Side-chain replacements in a nanobody against a Methylobacterium flavin reductase

The surface that this nanobody covers on the flavin reductase of Methylobacterium sp. BTF04 consists of a short helix, the loop leading into it and parts of the neighbouring strands. It combines exposed leucines with several arginines, so it is hydrophobic in one part and positively charged in another. All structures and effects described here come from a structure prediction model, and no binding has been measured.

Target sequence: MVTPAELRKACAAFGTGVTVVTTREADRDYGMTVNAFLSLSLDPPLIGICIGLRARMLTRIQATGRFAVSVLSDDMADLAWHFAGRGSGATVPAFDDVAGLPIVRGAQAHFVTRLHATIPVGDHLLFVGAVETASRTADNRPLMFHNAAFGALIAPDAKEGAAPLRAVG

Starting nanobody: QVQLQESGGGLVQPGGSLRLSCAASGTLASILFIGWYRQAPGKERELVASITVYDTQDYAESVEGRFTISRDNVKNTLYLQMNSLKPEDTAMYYCRDNVGGSWGQGTQVTVSS

Here is the predicted structure of the unmutated complex.
């Protein structure tokens, strides 16, 4: 039987992007760093986020029936730590209001959703959001998460203008 | 399928206290994420408190510091302790499995002088 430590170690090899999931209740904004993000369906347009049963964010999303997802850029590691509950206290988050929900200013992409379904998956809930709006910037510098550490994408070396070799008879 | 039954509502003066009960017909511990909701006349239902199987609790801002949710898995009962009650807490109160649960009849709480 796989232990939790063995499973976490294997999962850490899978590189992911990083998001901040947000919602708004009355005049207060709530946010939580999440890397368990799924693109689920194009028609209807659905995304998913997986949140552990120990997180207080569950109640906030359940109460509002809406959540937003901000895809973080590679200069936002401090923000990611802040919304993971491990910030230095010096981080001052900045949000834009998009369709009534807070979106991290400068995010690579965002999604604004209405809660479509909630699915229990062991010690987590999968919240499925029906996407009402989505946007993406031209900037391609996402924050990455791999082996329990934040990082960045490295652009591949540019090929010179030579044609590639062909395997021909 | 676990059935839930609300009780404990009543008439109380402002500043008073009341404890609501939610009796489960089966194993309460099998419900991963459960909450108390309320609906005032002419308003939509709102979630006021919730608790997970790991006892993570959270509250609506309007009741934080005044209401306490708890569960007793031996008695198969969920509770809502409501203190420092205000007239705006007047509503029908419901307990519900947040993951697709049905709505019960509820229990009426009325806060008036």
């Amino acid at each position: 039987m796989v232990t939790p430590a063995e499973l976490r170690k294997a999962c850490a090899a899978f590189g992911t992007g990083v998001t901040v999931v947000t919602t708004r209740e009355a005049d207060r904004d709530y946010g939580m760093t999440v890397n368990a993000f799924l693109s689920l369906s194009l028609d209807p347009p659905l995304i998913g986020i997986c949140i552990g049963l120990r997180a207080r964010m569950l109640t906030r999303i359940q109460a509002t029936g809406r959540f937003a997802v901000s895809v973080l850029s590679d200069d936002m590691a401090d923000l990611a730590w802040h919304f993971a509950g491990r910030g230095s206290g010096a981080t001052v988050p900045a949000f834009d209001d998009v369709a009534g929900l807070p979106i991290v200013r400068g995010a690579q992409a965002h999604f604004v959703t209405r809660l479509h379904a909630t699915i229990p998956v062991g010690d987590h809930l999968l919240f499925v959001g029906a996407v009402e709006t989505a946007s993406r910037t031209a900037d391609n510098r996402p924050l990455m998460f791999h082996n329990a550490a934040f990082g960045a994408l490295i652009a591949p070396d540019a090929k010179e203008g030579a044609a590639p070799l062909r395997a021909v008879g | 399928q676990v059935q839930l039954q609300e009780s404990g509502g009543g008439l109380v003066q402002p500043g008073g206290s009341l404890r609501l009960s939610c009796a489960a017909s089966g194993t309460l511990a099998s419900i991963l994420f459960i909450g108390w909701y309320r609906q005032a006349p002419g308003k939509e239902r709102e979630l006021v408190a919730s608790i997970t199987v790991y006892d993570t609790q959270d509250y609506a801002e309007s009741v934080e510091g005044r209401f306490t949710i708890s569960r007793d898995n031996v008695k198969n009962t969920l509770y809502l302790q409501m203190n420092s009650l205000k007239p705006e807490d007047t509503a029908m109160y419901y307990c519900r499995d947040n993951v697709g649960g049905s709505w019960g009849q509820g229990t009426q709480v009325t806060v008036s002088s």

Residues are numbered sequentially along each chain, without an antibody numbering scheme. In the binder's CDR1, Leu32 rests on target Leu53, and Phe33 lies against target Leu58, Gln62 and Leu125. CDR2 follows the target's loop and helix from Leu53 to Arg60. The binder's framework residues Tyr37 and Leu47 join Asn98 of CDR3 around target Gln62, while binder Glu61 forms a salt bridge with target Arg28. Each round applies two replacements to the best design so far.

The first round makes Y54Q in CDR2 and N98H in CDR3, and the variant ranks far lower than the start. Binder Tyr54 had covered target Leu53, Arg54 and Asp123, and Asn98 had made a backbone hydrogen bond to target Gln62. The variant cannot be placed reliably on the target, so its contacts are unknown and neither replacement can be singled out.

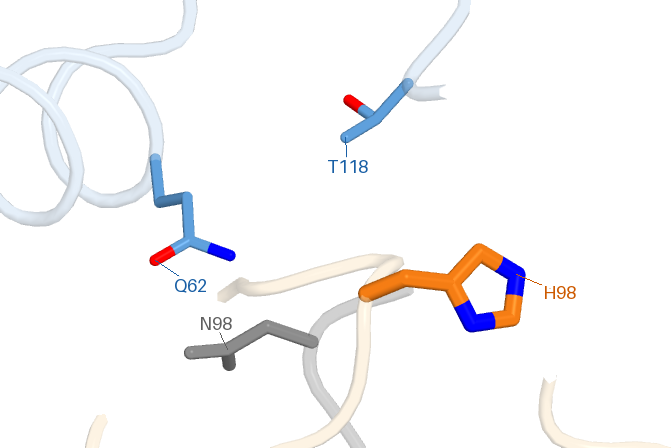
N98H beside target Gln62 and Thr118, with the old side chain in gray, the new one in orange and target residues in blue. Throughout, dashed lines are the polar contacts of just the one model drawn; the text goes by what most predictions agree on, which may be fewer bonds.

Round two introduces T56E and D58G, both in CDR2, and the modelled interface improves. Binder Glu56 gives up threonine's hydrogen bond to the backbone of target Arg54 but lies along Ala55 as well as Arg54 and Arg56. Gly58 loses aspartate's salt bridges to target Arg56 and Arg60 and only grazes the helix. Nearby, binder Ser50 loses its packing against target Thr59, and binder Gln57 its backbone hydrogen bond to target Arg56. These losses do not readily explain a gain. Perhaps glutamate suits the positive surroundings, or glycine relieves crowding against the helix. Both replacements are carried forward.

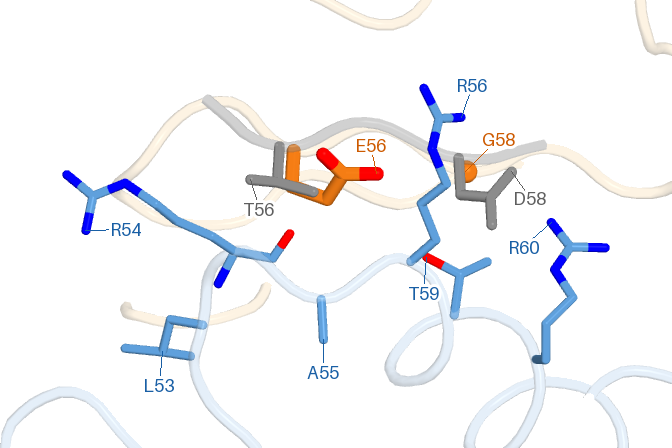
T56E and D58G along the target segment from Leu53 to Arg60.

Next, T52I and G58R in CDR2 are predicted to weaken binding greatly, leaving no dependable pose. Binder Thr52 had touched target Leu53 and hydrogen-bonded to its backbone, a bond that an isoleucine side chain cannot make. Arginine at position 58 would also bring positive charge toward target Arg56 and Arg60.

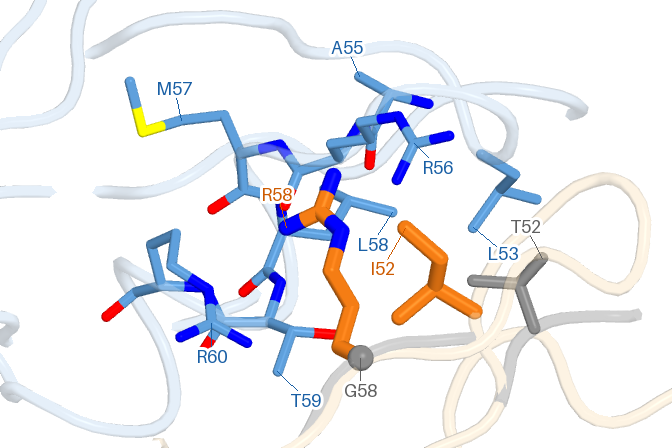
T52I and G58R overlaid on the earlier pose, near target Leu53, Arg56 and Arg60.

With L32F in CDR1 and G58K, the fourth variant ranks far below the best design so far, and its position on the target is uncertain. Phenylalanine may be too large where binder Leu32 met target Leu53, and lysine may be repelled by target Arg60.

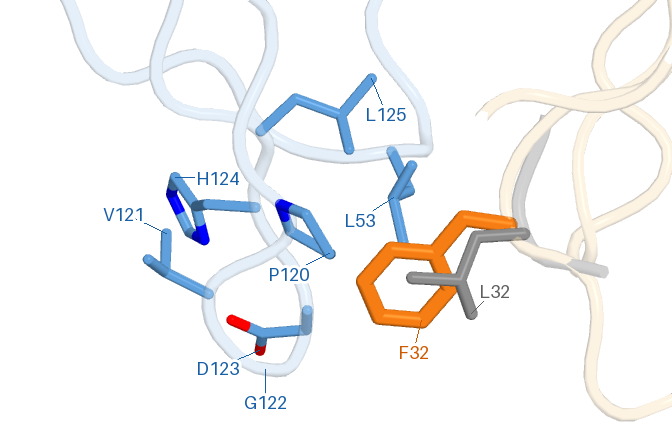
L32F overlaid on the earlier pose, near target Leu53 and the stretch from Pro120 to Leu125.

Round five pairs T52I with its CDR2 neighbour V53K, and the modelled interface deteriorates sharply. Binder Val53 had only brushed target Leu53, so losing the Thr52 hydroxyl is a plausible cause. Without a trustworthy pose, however, the added positive charge remains a candidate too.

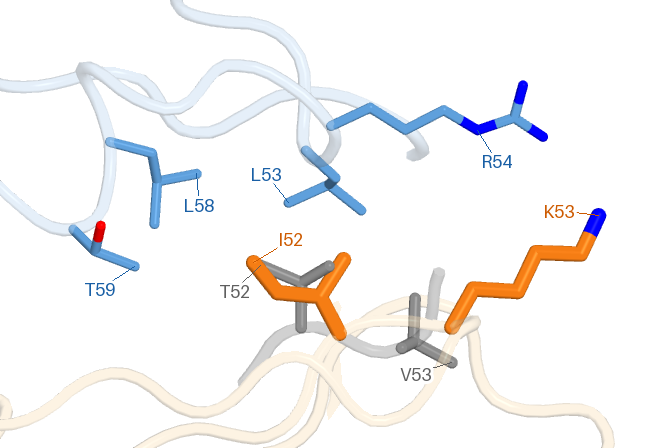
T52I and V53K with target Leu53, Arg54, Leu58 and Thr59.

The sixth variant, carrying L32V and G58E, is predicted to bind more weakly. Binder Val32 still touches target Leu53, while Glu58 lies against target Thr59 and forms salt bridges with Arg56 and Arg60. The contacts alone do not explain the decline. Exposed salt bridges often barely repay the cost of stripping water from their charges, and the shorter valine may pack less well.

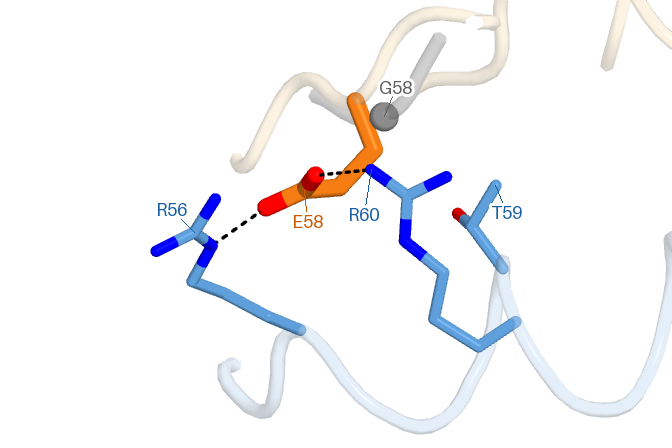
G58E facing target Arg56, Thr59 and Arg60.

F33K in CDR1 and N98R in CDR3 together rank much lower, with no reliable placement. Binder Phe33 had covered the hydrophobic patch of target Leu58 and Leu125, where a charged lysine is probably unwelcome. Arginine also adds bulk and charge where binder Asn98 had rested on target Gln62.

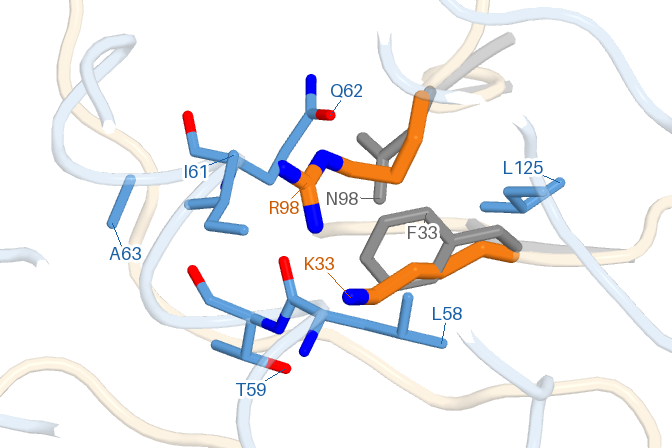
F33K and N98R overlaid on the earlier pose, near target Leu58, Gln62 and Leu125.

In round eight, E56V and N98M are predicted to weaken binding. Binder Val56 still meets target Arg54 and Arg56, but lacks the negative charge and the contact with Ala55. Met98 rests on target Gln62 and makes a backbone hydrogen bond to it, while binder Tyr37 loses its own bond to that glutamine. Binder Val99 also trades target Thr118 for Leu125. Either the lost charge or this rearrangement could be responsible.

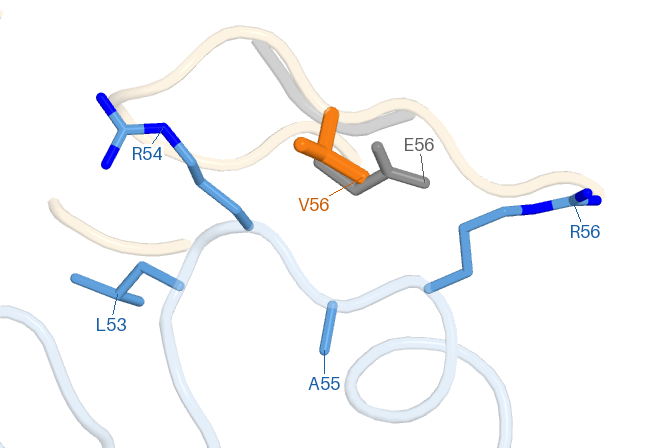
E56V beside target Leu53, Arg54, Ala55 and Arg56.

Combining L32V with G58L gives a variant that ranks far lower and has no settled pose. The same valine retained its contact with target Leu53 when position 58 was glutamate. The comparison suggests that leucine suits the charged face of the target helix even less than glutamate does.

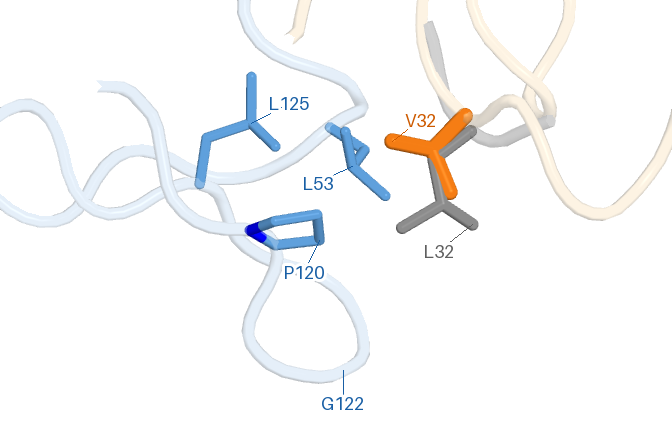
L32V with target Leu53, Pro120, Gly122 and Leu125.

Round ten makes S50G and G58R in CDR2, and predicted binding is much weaker. Glycine removes the hydroxyl through which binder Ser50 bonded to target Thr59, and arginine would again face a positive surface. The pose is too uncertain to separate these effects.

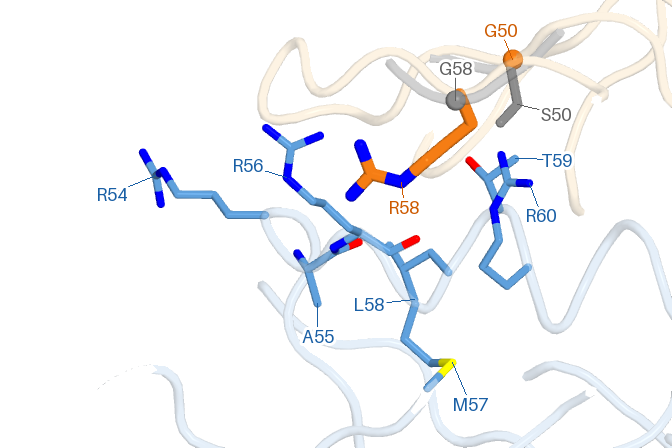
S50G and G58R overlaid on the earlier pose, near target Arg56, Thr59 and Arg60.

Round eleven makes Y54L and Y59Q in CDR2, and the variant is predicted to bind more tightly. Binder Leu54 keeps tyrosine's contacts with target Leu53 and Arg54 but no longer reaches Asp123. Gln59 preserves the hydrogen bond to target Arg60, which uses the binder's backbone. Elsewhere, binder Leu32 gains contact with target Pro120, and binder Glu61 gains a backbone hydrogen bond to target Glu25, although this brings two negative charges close. The smaller side chains may let the nanobody settle a little differently. Both replacements are carried forward.

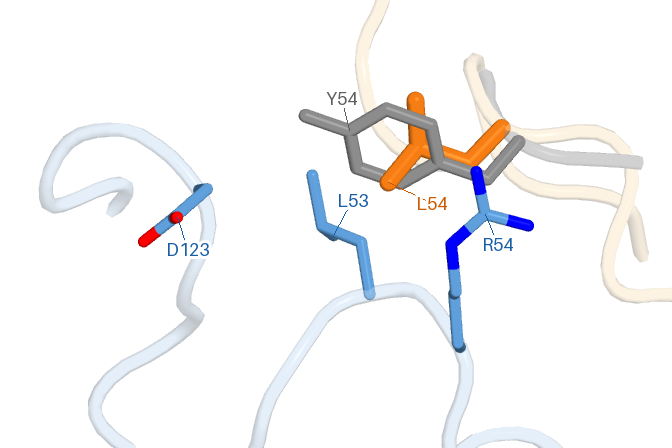
Y54L beside target Leu53, Arg54 and Asp123.

On this new background, T52F and E56Q rank far lower, and no credible pose emerges. Phenylalanine puts a large ring where binder Thr52 bonded to the backbone of target Leu53. Glutamine keeps roughly the shape of Glu56 but removes its charge beside target Arg54 and Arg56. Either change could be costly.

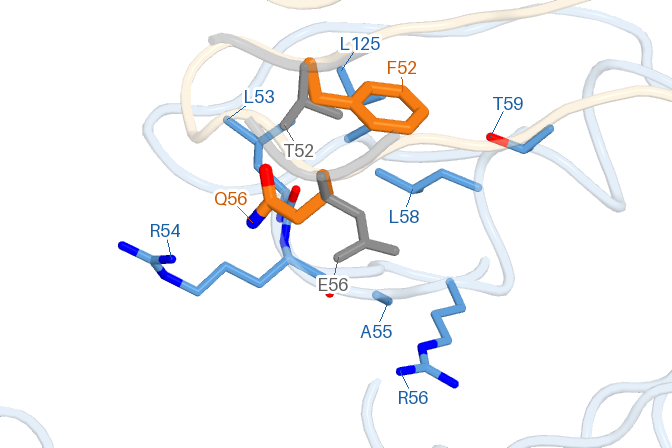
T52F and E56Q overlaid on the earlier pose, near target Leu53, Arg54 and Arg56.

After F33Y and S50F, the modelled interface deteriorates severely and the binder's placement becomes unclear. Tyrosine would add a hydroxyl near target Leu58 and Leu125. Phenylalanine at binder position 50 would lose the hydrogen bond to target Thr59 and probably crowd the helix.

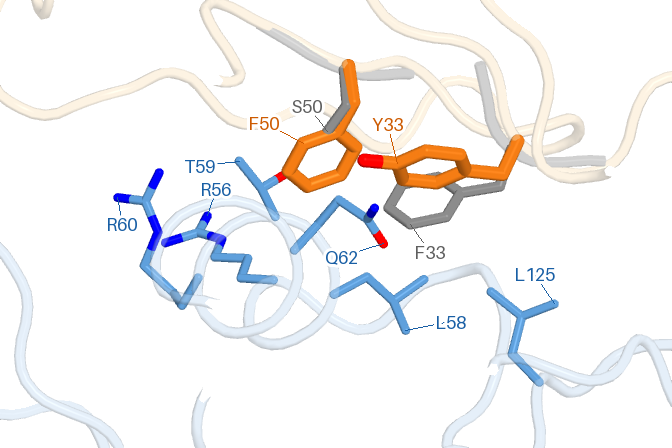
F33Y and S50F overlaid on the earlier pose, near target Leu58, Thr59, Gln62 and Leu125.

The pair T52F and G58L is predicted to weaken binding greatly. Both enlarge small binder residues, one lying against target Leu53 and the other just reaching target Thr59. Crowding is a reasonable inference, though there is no reliable pose to show it.

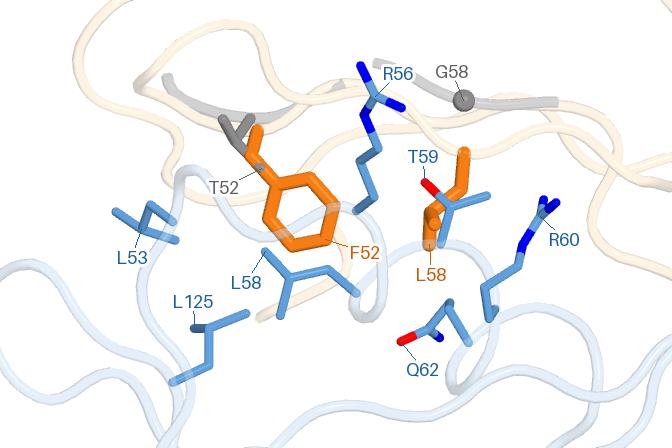
T52F and G58L overlaid on the earlier pose, near target Leu53, Thr59 and Arg60.

With Q57I and G58K in CDR2, the variant ranks much lower and cannot be positioned with confidence. Binder Gln57 and Gly58 had only glancing contact with target Thr59, so the harm probably comes from what is added, such as lysine near target Arg60, or from an altered backbone shape.

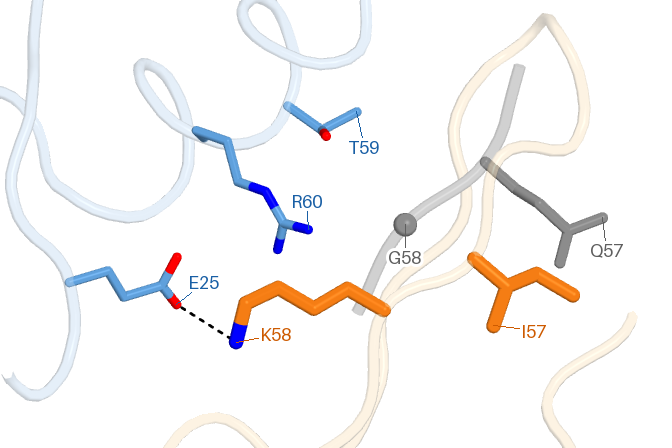
Q57I and G58K with target Glu25, Thr59 and Arg60.

Round sixteen combines T52S with the reversion Q59Y, and the variant is predicted to bind far more weakly, without a dependable pose. Serine retains a hydroxyl, and binder Tyr59 made the backbone bond to target Arg60 in earlier designs, so the contacts do not explain so large a fall. Threonine's methyl group may matter against target Leu53, or Gln59 may contribute more than its contacts suggest.

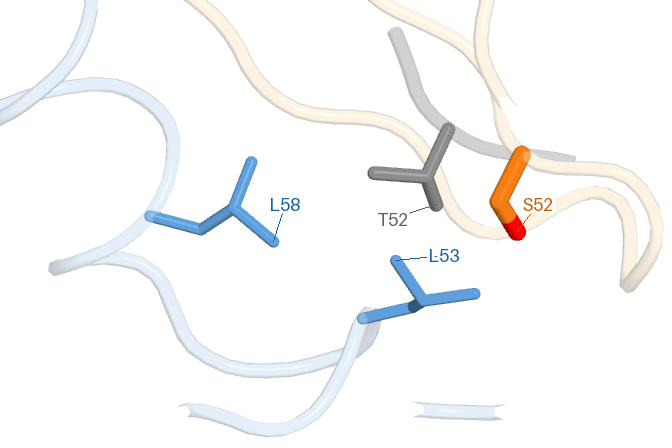
T52S beside target Leu53 and Leu58.

The best design overall is that of round eleven, carrying Y54L, T56E, D58G and Y59Q. It ranks far higher than the start, and its interface is predicted with confidence.

Final nanobody: QVQLQESGGGLVQPGGSLRLSCAASGTLASILFIGWYRQAPGKERELVASITVLDEQGQAESVEGRFTISRDNVKNTLYLQMNSLKPEDTAMYYCRDNVGGSWGQGTQVTVSS

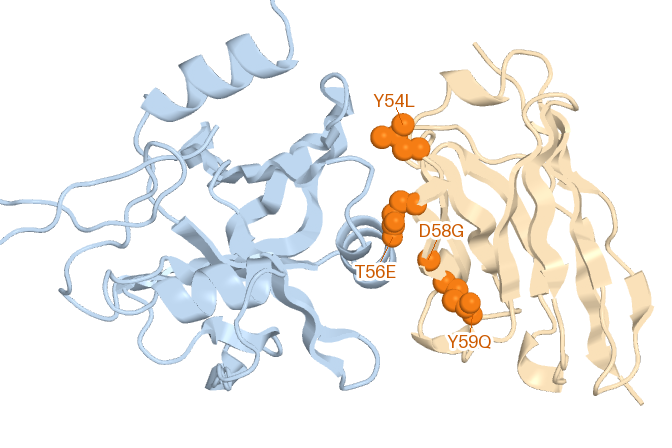
The final complex, with the target in pale blue, the binder in pale orange and the side chains that differ from the start as orange spheres.

The predictions favor a binder that covers the target's hydrophobic patches with nonpolar side chains: Phe33 on target Leu58 and Leu125, Leu54 on target Leu53, and Leu32 and Val99 at target Pro120. Small hydroxyl-bearing residues, Ser50 and Thr52, bond to target Thr59 and the Leu53 backbone, while binder Tyr37, Leu47 and Asn98 surround target Gln62. Along the target's arginines, the favored binder combination is Glu56, Gly58, Gln59 and Glu61.

The predictions disfavor added positive charge and bulky residues at binder positions 50 and 52. Every variant that replaces Gly58 ranks lower, even one that restores salt bridges. Because the replacements come in pairs, these preferences are firmer for the combinations than for any single residue.